Substitutions in a minibinder against an acylphosphatase

The target is an acylphosphatase from Candidatus Cloacimonadota.

Target sequence: MRTLHIIATGIVQGVCFRYFTSYNARQFGIHGYVKNLSNGDVEIIAQGETQNLQPFLEKLKLGPPAARIDDIKIEEDPEQIEYDSFEITY

Starting minibinder, 90 residues: QSFEDFLSKEDRDVLMEMLGRSKSEEARFLYEIIKNPEKFDKNGKLSPDEFFELLREIIRFMERELKSGGYDKKTRRKFKKLLDKFKRLQ

A model of the two together, with the target as the first chain:
């Protein structure tokens, strides 16, 4: 079980990126949240097994059709919060 | 309000037919957001910004799908009529 803190940069707001993220999280059994940041980036917390996180991250790097993904920064999240769902937050 | 709440029954039926006939992951993604919005957001409700986000993605999907071919003339006209309606909502 790993928890990743992810920042997506580019044209990532206003292009259904949060719905794309939530959809793929559900497909791969990933818990956490996705949220738009005030600076135009998208923040994602993704919690799951390594074998499930890998294909989820591959989908994020592609993004939905209207998005332009300029960068995906991924770090281990040091917080020990357990998530039981994947949510779009605000 | 879900995205379906903004459509007539006829327009909903045409949209869901087009999404259901497509084999693309994008169509499956859009189909699930429209039919099961609570699976993507706890409340299942769309803000005005989210509505237009989704509408733009549906328009882009429809444009690509009609360009790819594979539909008879009658069906293409039906889908094109709906696409034109959606473009006027923007």

All structures here are computed, as is every verdict on whether a change strengthens, weakens or maintains binding; none was measured.

The first mutant changes K to R at position 42, in a binder loop, and predicted binding holds steady. The lysine rests against the target's E87, and the arginine makes a backbone hydrogen bond with the same residue. Both side chains are long and positive, so either plausibly suits this acidic neighbor. The starting sequence remains the working design.

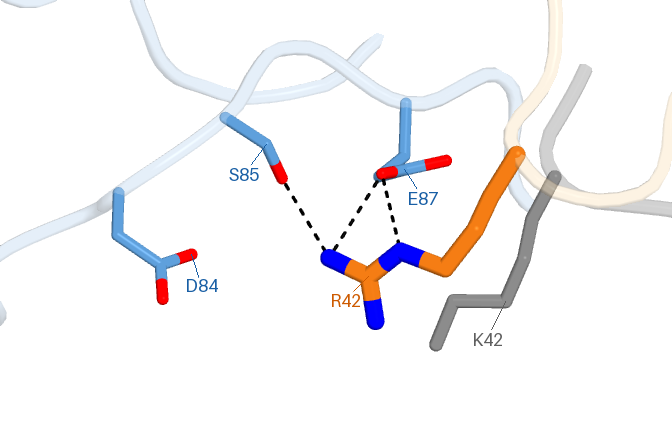
K to R at position 42 near the target's D84, S85 and E87, with the old side chain in gray, the new one in orange and target residues in blue. In every panel, a dashed line is a polar contact in that particular model; only those that persist from model to model count as bonds in the text.

Next comes R to Y at position 60, in the binder's third helix, with no real change in the prediction. The arginine lies against the target's A66, while the tyrosine leans on neighboring P65. Elsewhere, binder F40 picks up target S22 and binder L54 picks up target C16, but the new contacts bring no clear advantage. R60 stays.

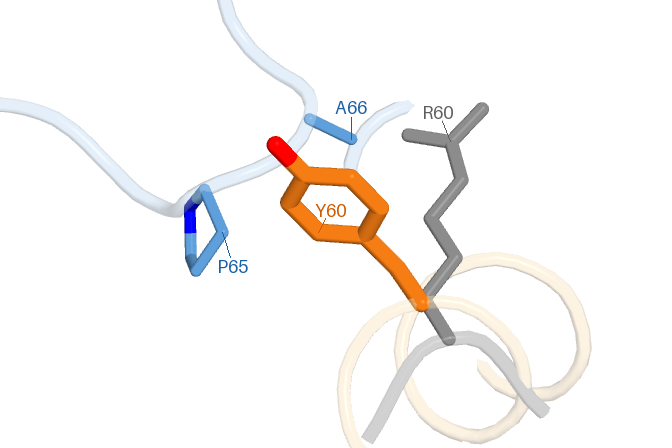
R to Y at position 60, with the target's P65 and A66.

A double mutant combines E to D at position 26, in the second helix, with L to F at loop position 46. Predicted binding comes out about even. The shorter aspartate still reaches the target's P65, and the phenylalanine settles against target Y19, which the leucine only grazes. Binder E50 gains a hydrogen bond to Y19, but binder E53 loses its hydrogen bond to the target's V15 backbone and its contact with C16. These shifts may cancel, and neither substitution is kept.

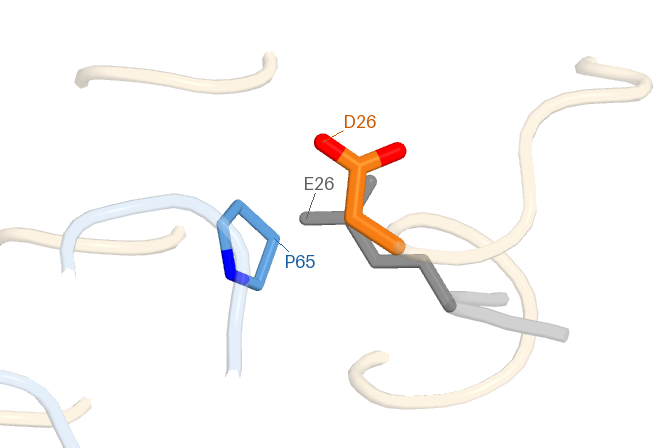
E to D at position 26, with the target's P65.

Another pair, E to Q at position 26 and F to L at position 61 in the third helix, gives a predicted gain. The glutamine drops the negative charge and only brushes the target's P65, while neither residue at 61 makes steady contact with the target. In the binder's loop, F40 now lies against target S22 and R26, and D41 hydrogen-bonds to Y19. Meanwhile, binder E50 loses its hydrogen bond to target Y90, and binder E53 loses its bonds to V15 and R18. These contacts offer no obvious explanation, and neither substitution can take the credit alone. Both enter the working design.

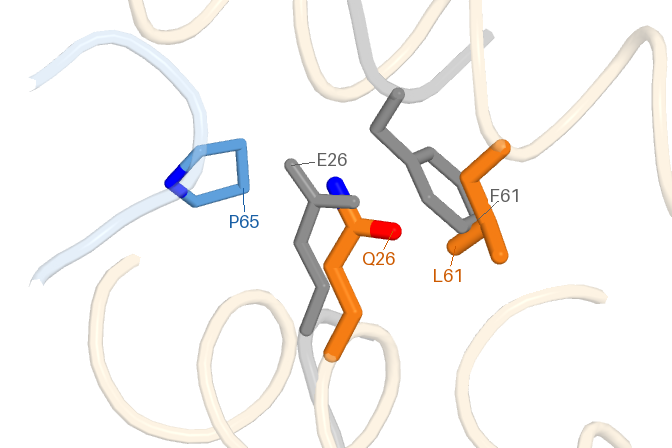
E to Q at position 26 and F to L at position 61, with the target's P65.

Changing K to Y at loop position 45 brings a predicted loss. The lysine makes only glancing contact with the target's Y19, and the mutant cannot be placed reliably on the target. A rigid aromatic ring may disturb the loop, but so faint a contact says little about the cause. The lysine is retained.

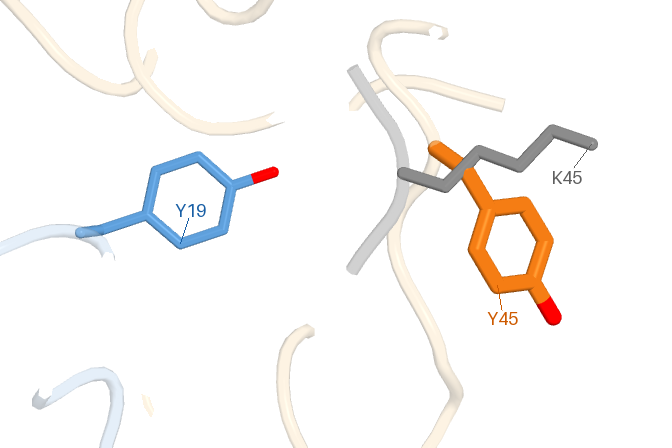
K to Y at position 45, with the mutant laid onto the earlier design's pose beside the target's Y19.

With D to V at position 41, in the same loop, the prediction is a loss. The aspartate hydrogen-bonds to the target's Y19 and Y90 and sits against Y19 and I88. Valine has no side-chain oxygen to accept a bond from a tyrosine hydroxyl, and its branched shape may fit the loop poorly. The mutant's binding position is uncertain, so these reasons are inferences. D41 remains.

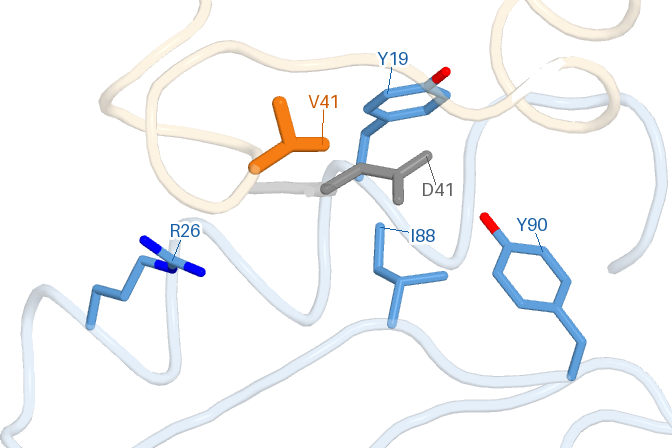
D to V at position 41, with the target's Y19, R26, I88 and Y90.

Substituting E to D at position 57, in the third helix, registers as a predicted loss. The glutamate lies along the target's P65, whereas the aspartate mutant has no dependable modelled arrangement. Shortening the side chain keeps the negative charge but draws it closer to the helix, perhaps into a spot where it lacks a partner. The working design is unchanged.

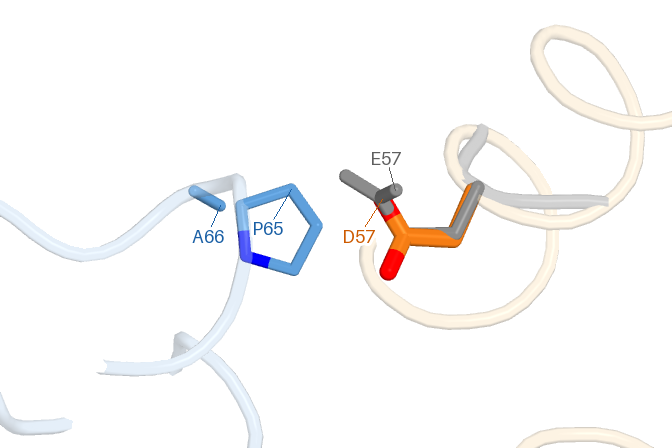
E to D at position 57, with the mutant laid onto the earlier design's pose near the target's P65 and A66.

The mutant with N to E at loop position 43 shows a loss in predicted binding. The asparagine only skims the target's Y90, and with glutamate the way the proteins meet becomes unclear. The contacts do not explain this, though asparagine often supports turn shapes that other residues adopt less easily. N43 is kept.

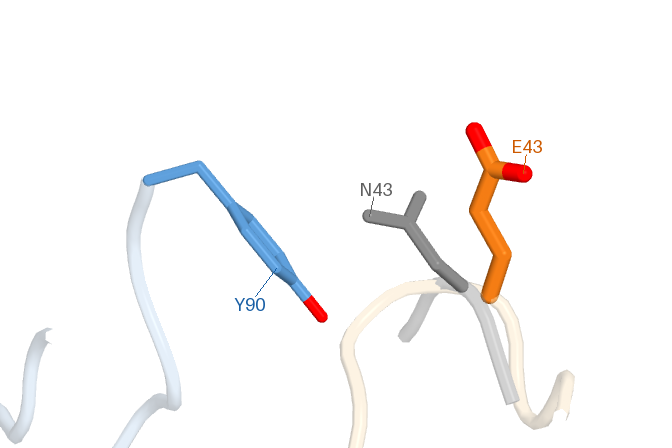
N to E at position 43, with the mutant laid onto the earlier design's pose beside the target's Y90.

Back at position 42, K to L produces a large predicted loss. In the working design, the lysine both touches the target's E87 and forms a salt bridge with it. Leucine cannot pair with that charge, and no trustworthy complex emerges. Since arginine was tolerated earlier, the likely preference is for a long, positive side chain. The lysine stays.

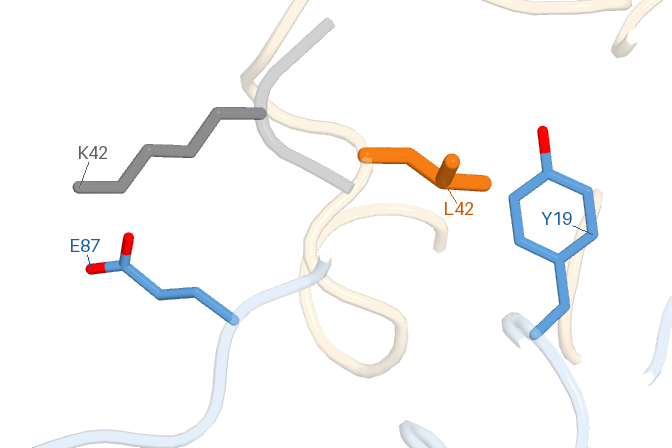
K to L at position 42, with the target's Y19 and E87.

At position 57, E to N yields a large predicted gain. Where the glutamate simply rests on the target's P65, the asparagine nestles against P65 and A66 and hydrogen-bonds to the backbone of V15 and A66. Asparagine is about the size of the aspartate tried earlier, but its neutral amide can donate hydrogen bonds as well as accept them, which probably suits this exposed backbone.

Other contacts shift too. Binder Q26 now meets target L62 and hydrogen-bonds to the G63 backbone. Binder E50 gains a hydrogen bond to target Y19 as D41 loses its own, and binder F40 gives up its packing against target S22 and R26. N57 joins the working design.

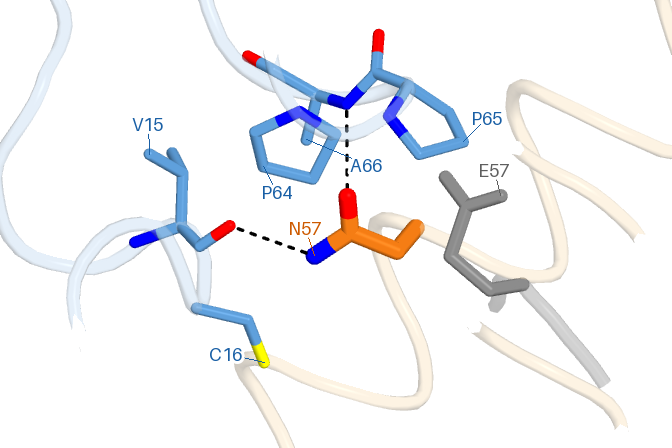
E to N at position 57, with the target's V15, C16, P64, P65 and A66.

Swapping I to L at position 33, in the second helix, leads to a predicted gain. Both side chains press against the target's Y19, but the binder's F40 now makes a backbone hydrogen bond with target S22, and its L46 closes in on Y19. Leucine branches farther from the backbone and generally suits helices better, so it may let the neighboring loop settle around the tyrosine. L33 is carried forward.

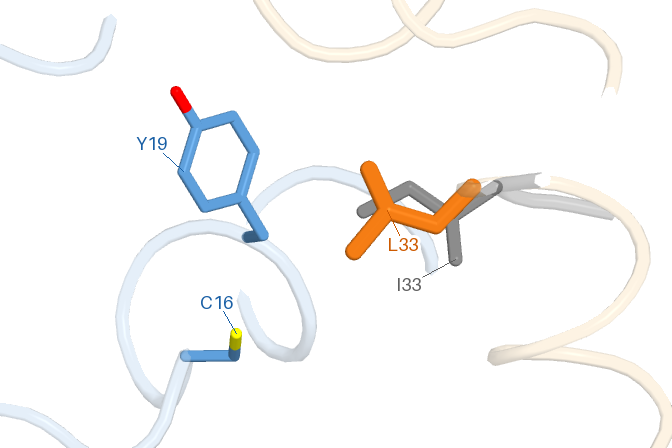
I to L at position 33, with the target's C16 and Y19.

For N to G at position 57, the result is a predicted loss. Without a side chain, the hydrogen bonds to the target's V15 and A66 backbone disappear, and only a faint touch on P65 and A66 remains. Binder F29 gains contact with target C16, apparently too little to compensate. Glycine may also loosen the helix. The working design keeps its asparagine.

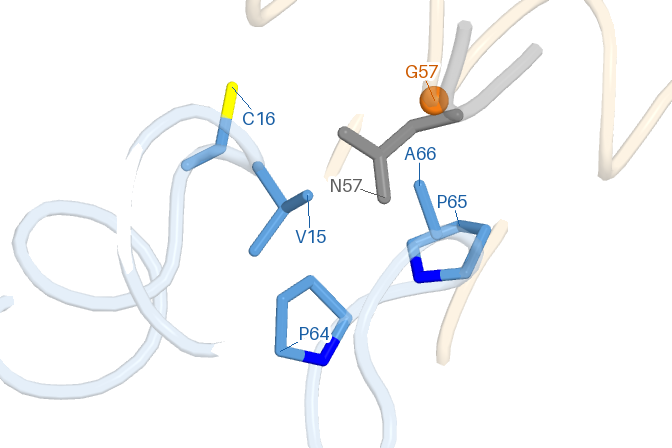
N to G at position 57, with the target's V15, C16, P64, P65 and A66.

Trying R to V at position 60 leaves predicted binding essentially level. Arginine and valine both lie against the target's P65 and A66. Together with the earlier tyrosine, this suggests that the site accepts a range of carbon-rich side chains and has little need for the charge. The valine is not adopted.

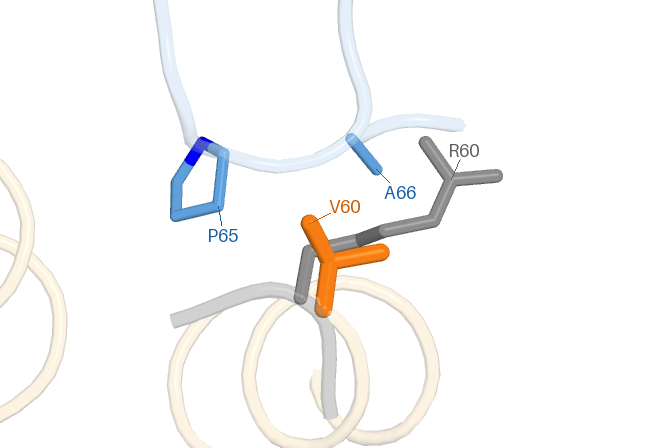
R to V at position 60, with the target's P65 and A66.

From E to R at position 50, in the third helix, comes a large predicted loss. The glutamate sits against the target's Y19 and hydrogen-bonds to it. The mutant docks differently, with the arginine touching target Y23 and Q27 and hydrogen-bonding to Q27 and the Y23 backbone. A longer, oppositely charged side chain probably fits the original site poorly, especially near the target's R18, which paired with E50 in the starting design. E50 is retained.

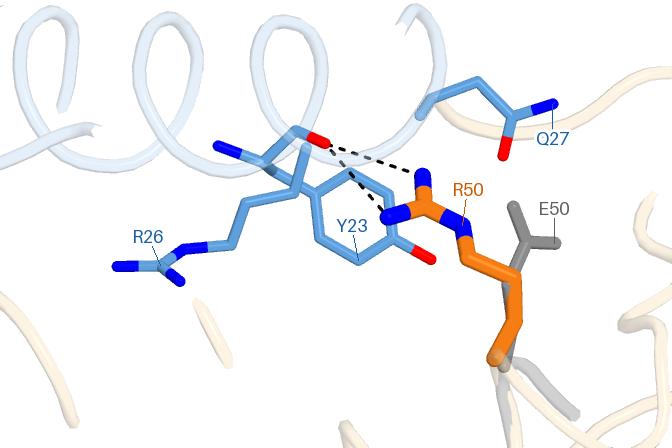
E to R at position 50, with the old binder laid onto the new pose near the target's Y23, R26 and Q27.

Replacing F with V at position 29, in the second helix, causes a large loss in predicted binding. The phenylalanine ring fits among the target's Y19, F20, Y23 and P64, and the valine mutant finds no convincing placement. Valine is also hydrophobic, but presumably too small to span this aromatic patch. F29 stays.

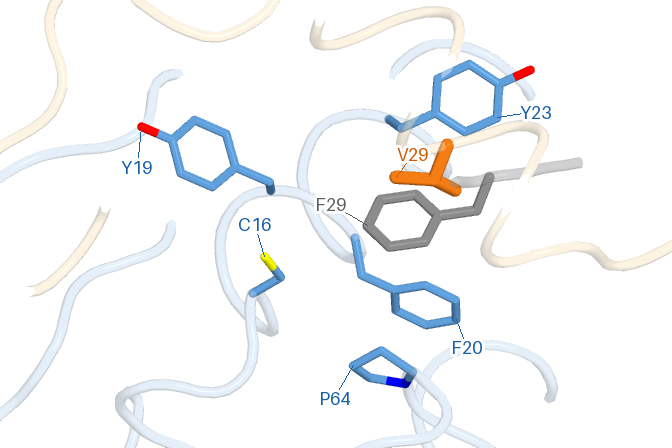
F to V at position 29, with the target's C16, Y19, F20, Y23 and P64.

With N to L at position 57, the predicted loss is large. Leucine touches the target's V15 and C16 but cannot replace the amide's hydrogen bonds to the V15 and A66 backbone. Binder Q26 also loses target L62 and G63, and binder E32 loses Y23. New salt bridges, from binder K42 to target E87 and binder E53 to target R18, do not make up the difference, nor does a hydrogen bond from E53 to the target's G14 backbone. Similar size without the polar chemistry seems insufficient, and N57 remains.

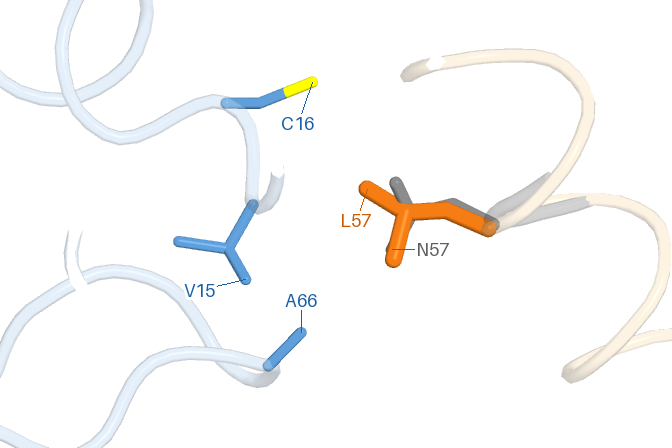
N to L at position 57, with the old binder laid onto the new pose near the target's V15, C16 and A66.

Changing F to Y at loop position 40 results in a large predicted loss. Both rings lie against the target's Y19 and Y23, and the backbone hydrogen bond with S22 survives. Farther away, binder Q26 loses target L62 and G63, and binder E50 loses its hydrogen bond to Y19. The added hydroxyl may nudge the whole binder out of alignment, though the local contacts do not show why. The phenylalanine is kept.

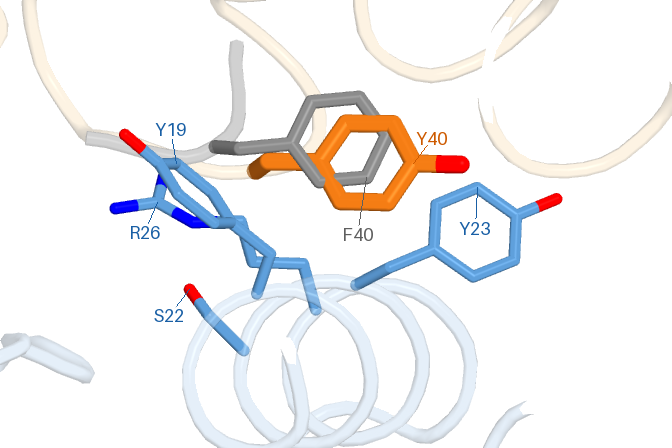
F to Y at position 40, with the target's Y19, S22, Y23 and R26.

The best design overall carries E to Q at position 26, I to L at 33, E to N at 57 and F to L at 61. It shows a large predicted gain over the start, and its interface is modelled with confidence.

Final sequence: QSFEDFLSKEDRDVLMEMLGRSKSEQARFLYELIKNPEKFDKNGKLSPDEFFELLRNIIRLMERELKSGGYDKKTRRKFKKLLDKFKRLQ

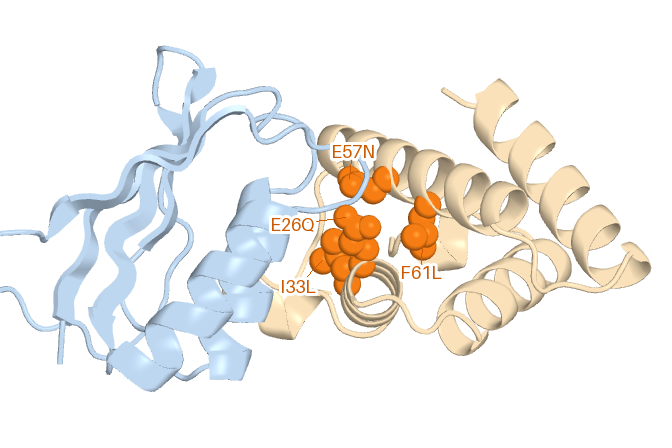
The whole final complex, with the target in pale blue, the binder in pale orange and the side chains that differ from the start as orange spheres.

The predictions favor a binder that covers the target's aromatic patch of Y19, F20 and Y23 with well-fitted hydrophobic side chains: phenylalanine at positions 29 and 40, and leucine at 33. They also favor a short, neutral amide at 57, where asparagine bonds to the target's V15 and A66 backbone and outperforms glutamate, aspartate, glycine and leucine. Binder Q26 and L61 end up beside the target's P65, but they are supported only as a pair.

Around that core, the predictions favor glutamate at 50 beside the target's Y19, and a binder loop that keeps D41, N43, K45 and a positive residue at 42, even though not all of these make steady contact in the final model. Position 60 is permissive, accepting arginine, tyrosine or valine. The changes to avoid are shrinking the ring at 29, adding a hydroxyl at 40, reversing the charge at 50, giving up the amide at 57, and trading the loop's polar residues for hydrophobic ones.